User: An arginine sits on a strand beside a glutamate-rich helix in this target, an exonuclease domain-containing protein from Archaeoglobi. How does this nanobody meet it?

Target: MEGNLRKIQFLSVDLETTGLNQKKDEIIAIGAVPIVGTRIMAGESYYRLLRPEKFKFESMKFHGLDPARLKTANNFSEIAEEVVELLRGKVLVGYAVEIDYGFLKRALKKEGYKLENRRIDVIDFERAVCYILGERPVEKMSLDSLAKKYKIDVSYRHNALADAFITAQIFQFQLLKILKYGIKTINMLFDLLKRVERDRHYHIF

Starting nanobody: QVQLVESGGGLVQAGGSLRLSCAASGFTGSIYSMAWYRQAPGKEREWVAAIYIQSGSTKYADSVKGRFTISRDNAKNTVYLQMNSLKPEDTAVYYCYVSATYPYWGQGTQVTVSA

In silico complex, binder last:
């Protein structure tokens, strides 16, 4: 079965940045957790602190990161190739994943790499799960509210790797639910996601 | 327990050659890259060369291109740095670097190149 969801390589990704402006702000941490089908590959996780080029140090204390550790960390250019290899062939999974994807795409472009991965936001996936189950989604979904719904421990929520693990577990529950419903291929999943978004435009009743 | 064991450093005349080795053990997950860094007295640590495990790609600092070659033995998780045409400016402590879930650093091995 081509595109069998149980064989797809997913990657849960979360970033910490100096701000939200993809053109001016920089990646300072990458957390990533591989997922093969429904199996979370915790032993193959990836975490890197990154030394920013232009960042002013004082604002970093808000993130709980030691400035001395950031100053001695690798810069993005030094790890760009391994990040490309980490992402290669993966469907990216995240919370607000388009923000993180934008940061990665811009950073890799500066290093001469083109990023083209498909993405799934766990918020969009939750809407699709609710749609097929006939449930109303919570109006203001967050990583915390989704973790609570699926009874996932968030006591360790303090860095990009921890958030990537929480997101991976949310995704695992969501994926198991759609598999039970009969959505078995990656193309069927993306078709479902598109259909749910289209139906949000055409509410009758 | 993760261990990085470096060897091959020493004293050599300018124009000579050395081969550094770093044996990595105790990793339970994937290794993404292996690299060499160096630090001369009174200077910042600098990147020298890297090898990326999935692609086999190699990259070099401009100061060592054409003189240094990085290679690996994946079966043993061992990375090598062949250093040819050595110059006094290459004198430094050379550090093995292994990128897995977290970055790991070796203890360093001294390379001294005499005029």
């Amino acid at each position: 079965m081509e595109g069998n969801l149980r064989k797809i390589q997913f990657l849960s990704v979360d970033l910490e940045t100096t701000g939200l402006n993809q053109k001016k702000d920089e990646i300072i941490a990458i957390g990533a957790v591989p997922i093969v089908g429904t199996r979370i590959m915790a032993g193959e996780s990836y975490y890197r602190l990154l030394r920013p080029e232009k960042f002013k140090f004082e604002s970093m204390k808000f993130h709980g990161l030691d400035p001395a550790r950031l100053k001695t960390a690798n810069n993005f250019s030094e790890i760009a190739e391994e990040v490309v290899e980490l992402l290669r062939g993966k469907v990216l999974v995240g919370y607000a994943v388009e923000i993180d994807y934008g940061f990665l795409k811009r950073a890799l472009k500066k290093e001469g790499y083109k990023l083209e991965n498909r993405r799934i936001d766990v918020i969009d996936f939750e809407r699709a799960v609710c749609y097929i189950l006939g449930e109303r989604p919570v109006e203001k979904m967050s990583l915390d509210s989704l973790a609570k719904k699926y009874k996932i421990d968030v006591s360790y929520r303090h860095n990009a790797l921890a958030d990537a693990f929480i997101t991976a577990q949310i995704f695992q529950f969501q994926l198991l639910k759609i598999l039970k419903y009969g959505i078995k291929t990656i193309n069927m999943l993306f078709d479902l996601l598109k259909r749910v978004e289209r139906d949000r435009h055409y509410h009758i009743f | 327990q993760v261990q990085l064991v470096e060897s091959g450093g020493g004293l050599v005349q300018a124009g000579g050659s050395l081969r550094l080795s770093c044996a990595a053990s105790g990793f339970t997950g994937s290794i993404y890259s292996m690299a060499w860094y160096r630090q001369a007295p009174g200077k910042e640590r600098e990147w020298v060369a890297a090898i990326y495990i999935q692609s086999g790609s190699t990259k070099y600092a401009d100061s060592v291109k054409g003189r240094f070659t990085i290679s690996r033995d994946n079966a043993k998780n061992t990375v090598y740095l062949q250093m040819n045409s050595l110059k006094p400016e290459d004198t430094a402590v050379y550090y093995c670097y292994v990128s897995a879930t977290y970055p790991y650093w070796g203890q360093g091995t001294q390379v001294t190149v005499s005029a």

Expert: The binder's CDR3 runs along the target strand bearing that arginine, Arg48. CDR2 faces the helix carrying Glu81, Glu82 and Glu85, and CDR1 reaches the loop at Gly43 and Glu44. Numbering is sequential along each chain, not by an antibody scheme. All structures and binding changes here come from a model's predictions, not from measurement.

User: Would Y52K, S55N and K59N, all in CDR2, disrupt binding?

Expert: Yes, predicted binding is badly disrupted, so the start remains the running best. Binder Tyr52 lies against the target's helix glutamates, Ser55 hydrogen-bonds to Glu85, and Lys59 forms a salt bridge with Glu81. The variant has no reliable placement, but losing both the ring and that charge pair is a plausible cause.

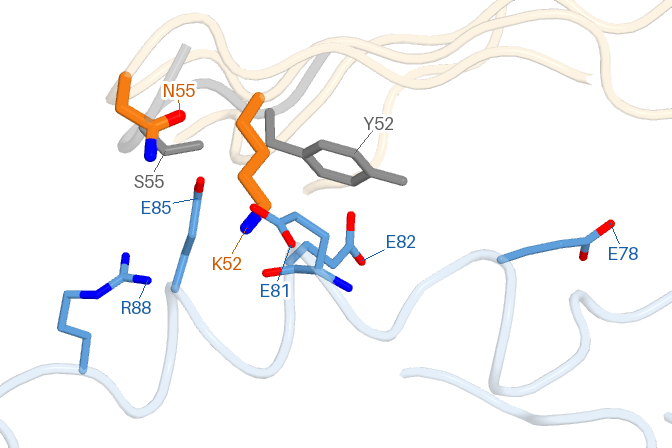
Y52K and S55N overlaid on the earlier pose near target Glu81, Glu82 and Glu85, with old side chains gray, new ones orange and target residues blue. Only one of the repeated predictions is pictured each time, with dashes for its possible hydrogen bonds; some don't hold up in repeat predictions, and the text doesn't count them.

User: Could G56H and K59I, in the same loop, cost the binder some grip?

Expert: Yes, the predicted grip loosens sharply, and the model cannot settle on a pose. Binder Gly56 has no lasting contact to lose. Isoleucine at 59 can keep neither lysine's salt bridge to target Glu81 nor its hydrogen bond to Tyr113, though the added histidine may also hurt.

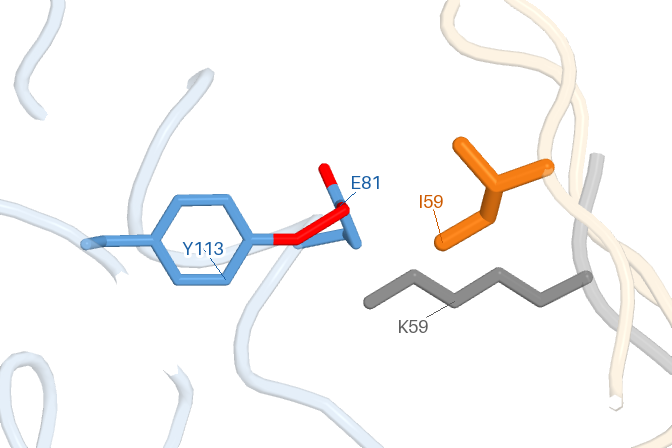
K59I beside target Glu81 and Tyr113.

User: What would you expect from Y52H with A100Y?

Expert: Expect much weaker binding, with no dependable pose. Histidine offers the target's helix a smaller ring than Tyr52 does. In CDR3, Ala100 bonds to target Arg48 through its backbone, and a bulky tyrosine may crowd that approach.

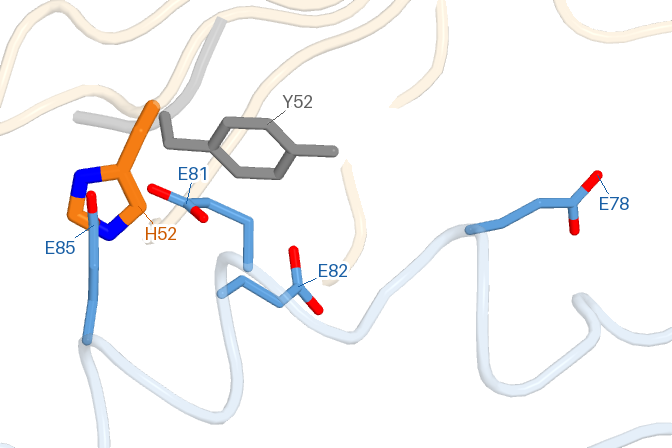
Y52H overlaid on the earlier pose, near target Glu78, Glu81, Glu82 and Glu85.

User: Would G29E, S33R and T101F disrupt binding?

Expert: Yes, severely in the prediction, which leaves the binder's position uncertain. In CDR1, Gly29 grazes target Gly43 and Ser33 hydrogen-bonds to Glu82. In CDR3, Thr101 hydrogen-bonds to target Ser45, Tyr47 and Arg48. Arginine and phenylalanine may be too large to replace such small, closely engaged residues.

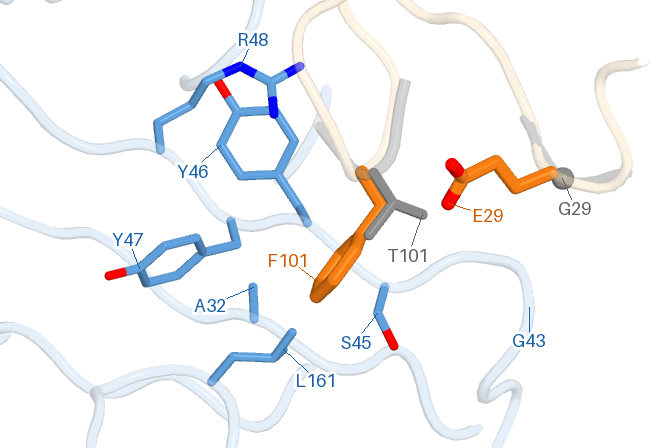
T101F and G29E overlaid on the earlier pose, near target Gly43, Ser45, Tyr47 and Arg48.

User: Could Y32I, S33G and Y97K loosen the grip?

Expert: Yes, the computed grip is far looser, and no convincing complex emerges. CDR1's Tyr32 rests on target Tyr46 and Leu86 and bonds to Glu44's backbone, while CDR3's Tyr97 bonds to Asn74. The edits remove both rings and the Ser33 hydroxyl that meets Glu82, so the blame cannot be divided.

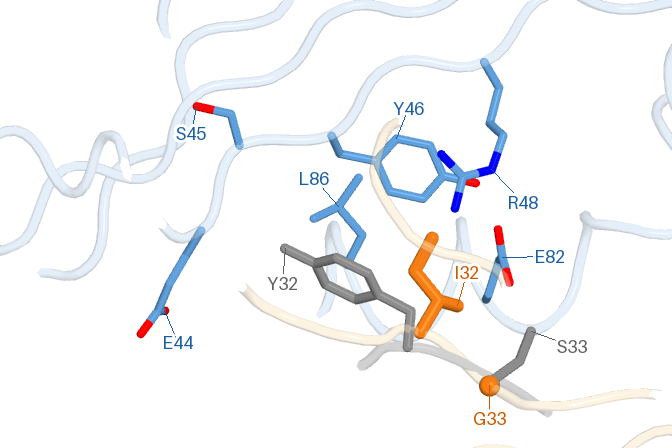
Y32I and S33G overlaid on the earlier pose, near target Glu44, Tyr46, Glu82 and Leu86.

User: What would you expect from Q54K with A100G?

Expert: Expect weaker binding. CDR2's Gln54 touches and hydrogen-bonds to target Glu85, but lysine finds no steady partner despite its complementary charge. Gly100 loses the backbone bond to Arg48, perhaps through added flexibility. Binder Tyr97 gains bonds to Arg48 and Glu82, while Tyr37, Ser57 and Lys59 lose theirs to Asn74, Glu81 and Tyr113, respectively.

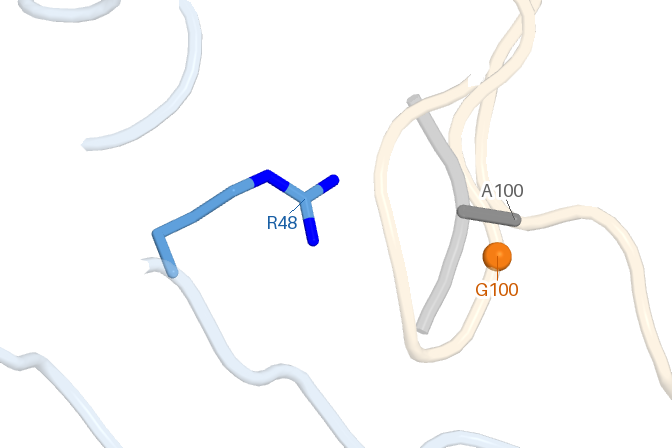
A100G beside target Arg48.

User: Would Y52K with Y102Q disrupt binding?

Expert: Yes, predicted binding falls steeply, with no trustworthy pose. Binder Tyr52 covers part of the target's helix, and CDR3's Tyr102 leans on target Tyr47. Flexible polar side chains probably replace those broad ring surfaces poorly.

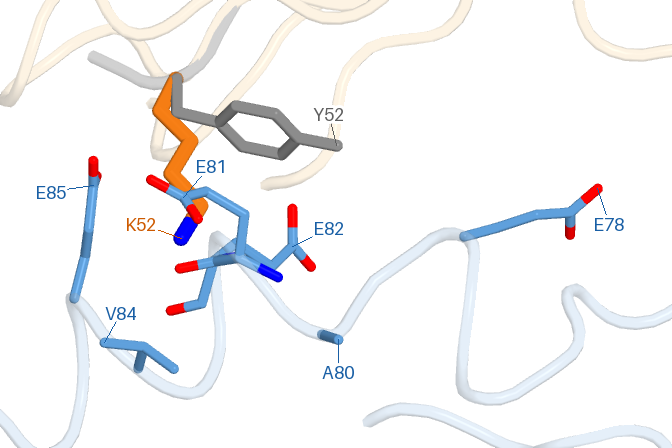
Y52K overlaid on the earlier pose, near target Glu81, Glu82, Val84 and Glu85.

User: Could Y52K, Y97S and A100Y cost some grip?

Expert: Yes, a great deal in the model, which cannot place this variant firmly. Serine at 97 is probably too short to reach target Asn74 as tyrosine does, and Tyr100 adds bulk by Arg48. Lysine at 52 again accompanies a loss despite its acidic surroundings, though never as the sole edit. The start is still the running best.

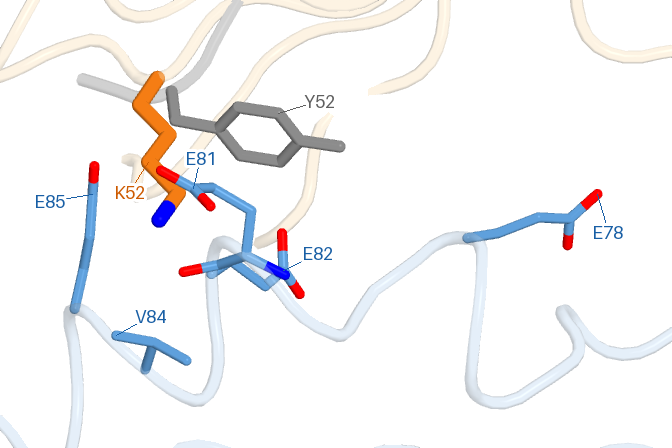
Y52K overlaid on the earlier pose, near target Glu78, Glu81, Glu82 and Glu85.

User: What would you expect from G29N with S57K?

Expert: Expect stronger binding, and this becomes the running best. In CDR2, Ser57's hydrogen bond to target Glu81 gives way to a salt bridge, with the long lysine also lying against the glutamate. Asn29 sits more fully on target Gly43, and binder Ser30 gains a backbone bond there. Either edit could contribute.

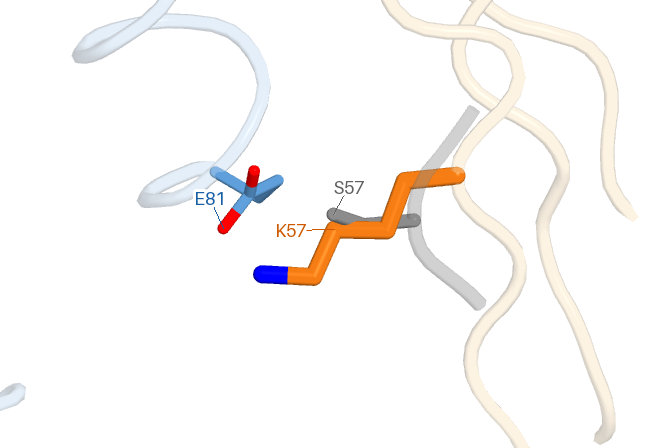
S57K beside target Glu81.

User: Would S30T, Y97Q and A100S disrupt binding?

Expert: No, they enhance predicted binding and all join the running best. Each keeps its predecessor's role: CDR1's Thr30 meets target Gly43 and Glu44, Gln97's amide bonds to Asn74, and Ser100's backbone bonds to Arg48. Binder Tyr32 and framework Trp47 newly touch Glu82 and Glu78, respectively, which suggests a snugger overall fit.

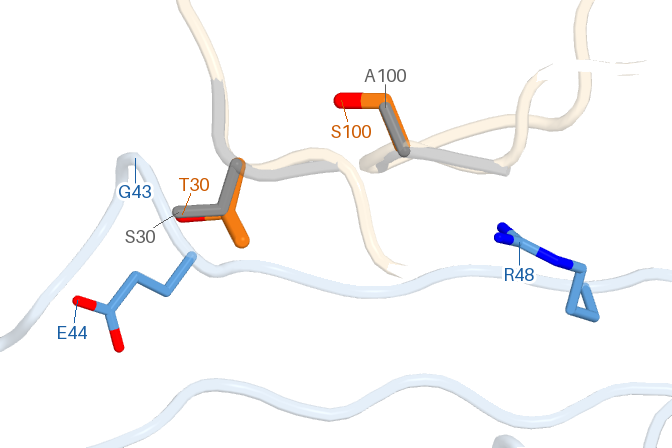
S30T and A100S with target Gly43, Glu44 and Arg48.

User: Could T101P and Y102F loosen the grip?

Expert: Yes, the predicted grip loosens, so neither is kept. Proline has no hydroxyl or backbone NH, and Thr101's hydrogen bonds to target Ser45, Tyr47 and Arg48 vanish. Phe102 still leans on target Tyr47, and both new residues touch Leu161. That contact and new bonds from CDR1 and Tyr52 apparently fail to make up for the lost strand pairing.

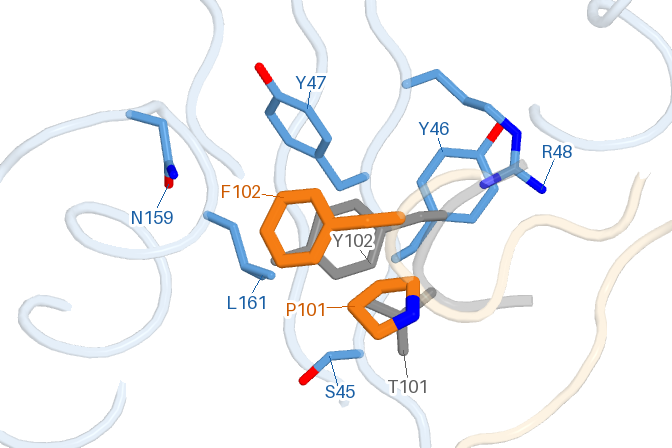
T101P and Y102F with target Ser45, Tyr46, Tyr47, Arg48 and Leu161.

User: What would you expect from T30E with Q97G?

Expert: Expect far weaker binding, with the pose unresolved. Binder Thr30 rests on target Glu44, so a glutamate there may be repelled. Glycine at 97 also removes the side chain that bonds to Asn74.

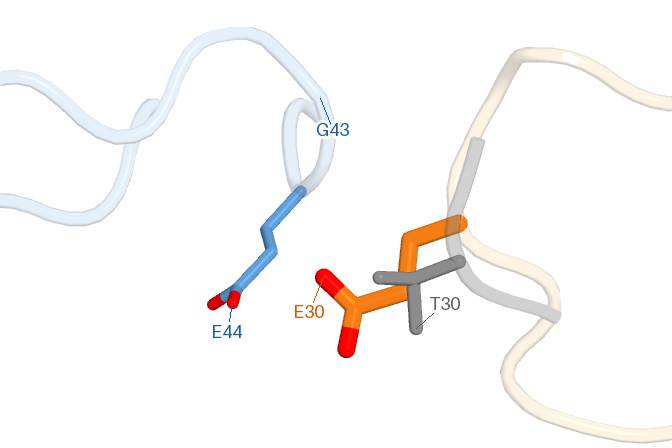
T30E overlaid on the earlier pose, near target Gly43 and Glu44.

User: Would S33G, K57T and T101V disrupt binding?

Expert: Yes, heavily in the prediction, and no clear pose survives. The binder gives up Ser33's hydroxyl for target Glu82 and Lys57's charge for Glu81. Valine mimics Thr101's shape but lacks its hydroxyl for Ser45. Any of these polar losses could matter.

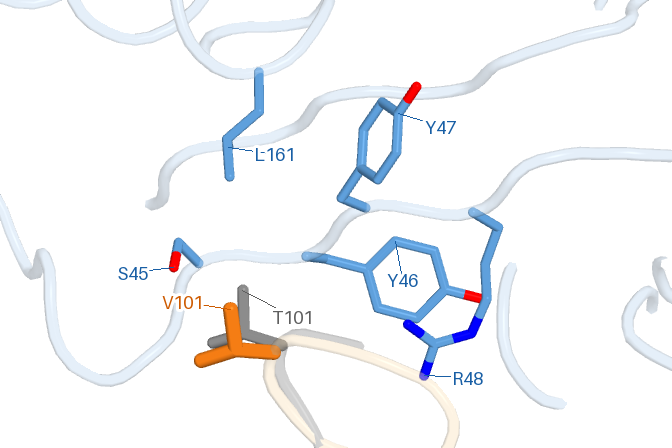
T101V overlaid on the earlier pose, near target Ser45, Tyr47 and Arg48.

User: Could Y32F and P103A cost some grip?

Expert: No, the predicted grip tightens, making this the running best. Phe32 forgoes tyrosine's bond to the target's Glu44 backbone but nestles against Glu44 and Ser45 as well as Tyr46, Glu82 and Leu86, so the ring seems to matter more than the hydroxyl. CDR3's Ala103 touches Arg48 as proline does. Binder Thr30 and framework Arg45 gain bonds to the backbones of Gly43 and Ala73, respectively. Neither edit can be credited alone.

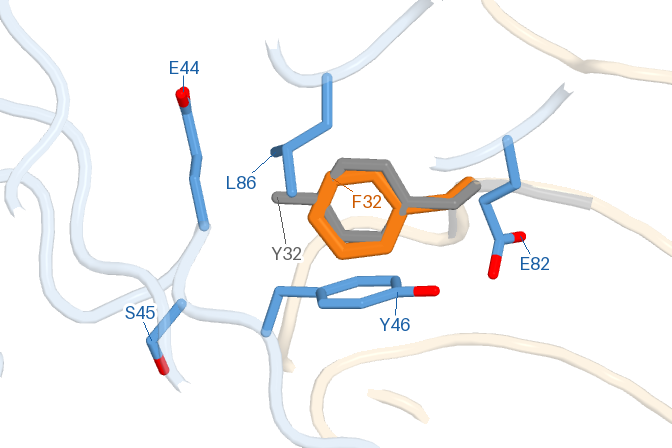
Y32F among target Glu44, Ser45, Tyr46, Glu82 and Leu86.

User: What would you expect from K57S, Q97Y and A103P?

Expert: Expect weaker binding, so these reversions are dropped. Tyr97 still bonds to target Asn74 and Pro103 still touches Arg48, but Ser57 only brushes Glu81. The missing salt bridge is the likeliest cause, though binder Arg45 also loses its bond to Ala73.

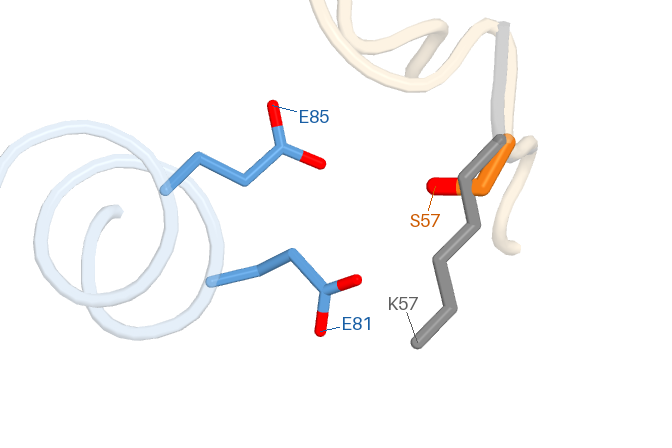
K57S beside target Glu81 and Glu85.

User: Would T101W with Y102M disrupt binding?

Expert: Yes, predicted binding drops drastically, leaving no credible pose. Tryptophan probably cannot sit where Thr101 pairs closely with the target's strand, and methionine removes the ring that lies on target Tyr47.

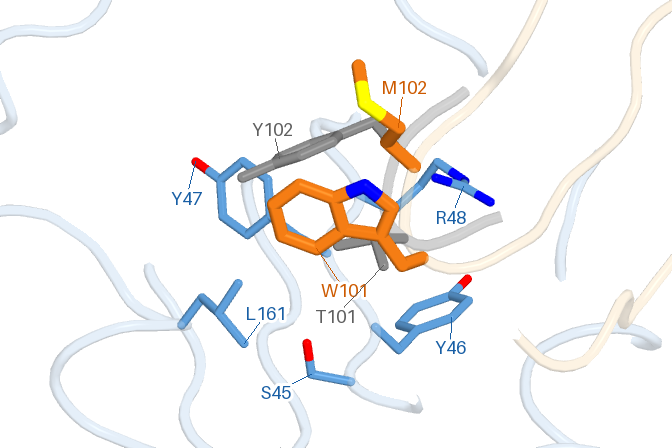
T101W and Y102M with target Ser45, Tyr46, Tyr47, Arg48 and Leu161.

User: Could Q54S and S100T loosen the grip?

Expert: Yes, the modelled grip loosens, and both are discarded. The local contacts do not explain it: binder position 54 only skims target Glu85 either way, and Thr100 keeps the backbone bond to Arg48. Farther off, binder Thr30 loses a bond to Gly43, and Trp47 replaces Tyr37 against Glu78, hinting at a shifted fit.

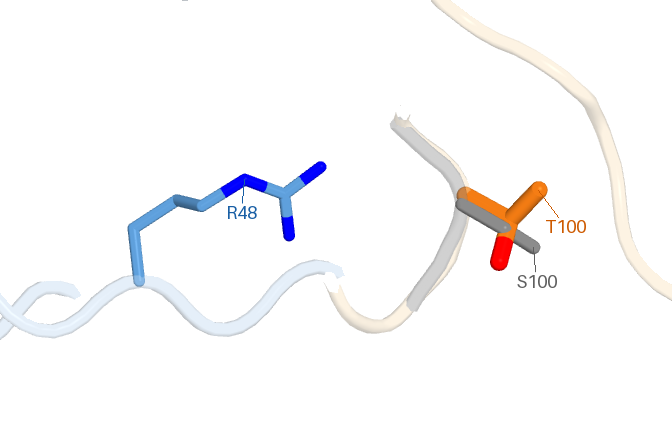
S100T beside target Arg48.

User: What would you expect from N29R, F32L and Y52F?

Expert: Expect much weaker binding. Arg29 gains a bond to target Gly43's backbone, but Leu32 keeps only Tyr46 and Glu82 from phenylalanine's footprint, and Phe52 no longer reaches Glu85. Binder Thr30 also lets go of Gly43 and Glu44, suggesting that CDR1 is less well seated.

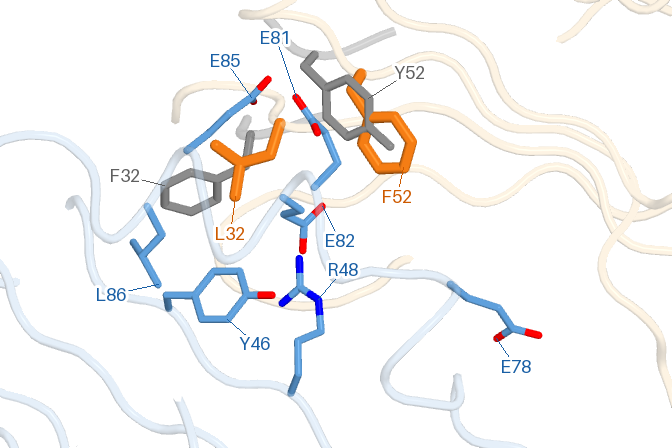
F32L and Y52F with target Tyr46, Glu81, Glu82, Glu85 and Leu86.

User: Which design comes out best overall?

Expert: The one carrying G29N, S30T, Y32F, S57K, Y97Q, A100S and P103A. It is predicted to bind far better than the start, with a confidently modelled interface.

Final nanobody: QVQLVESGGGLVQAGGSLRLSCAASGFTNTIFSMAWYRQAPGKEREWVAAIYIQSGKTKYADSVKGRFTISRDNAKNTVYLQMNSLKPEDTAVYYCQVSSTYAYWGQGTQVTVSA

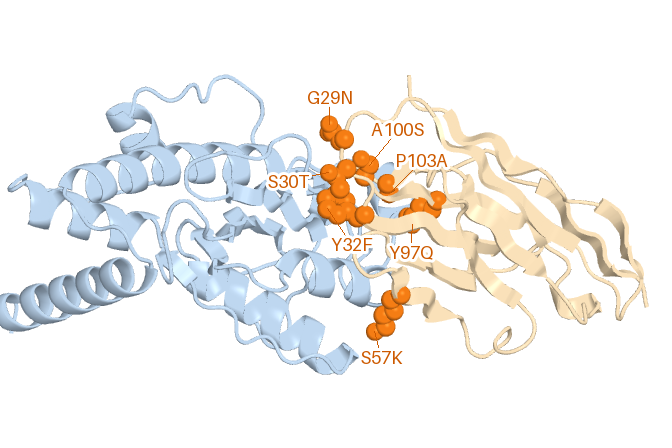
The whole final complex, with the target pale blue, the binder pale orange and side chains that differ from the start as orange spheres.

User: What does this target want from a binder?

Expert: Along the target's strand from Ser45 to Arg48, the predictions favor a closely paired CDR3: small polar Ser99 and Ser100, Thr101 with its hydroxyl and backbone bonds, and a ring at 102. Against the acidic helix they favor lysines at 57 and 59 for Glu81, serines at 33 and 55 for Glu82 and Glu85, and Tyr52 lying across those glutamates. They also favor Phe32 against target Tyr46 and Leu86, Asn29 and Thr30 at the Gly43 loop, and hydrogen-bonding Gln97 and framework Tyr37 for Asn74.

They disfavor bulk or glycine at binder position 100, replacing Thr101, losing the ring at 32 or the tyrosine at 52, and an acid at 30. Positive charge is no general remedy, since variants with it at 33, 52 or 54 all fare worse. Because every trial combines edits, these single-position preferences remain inferences.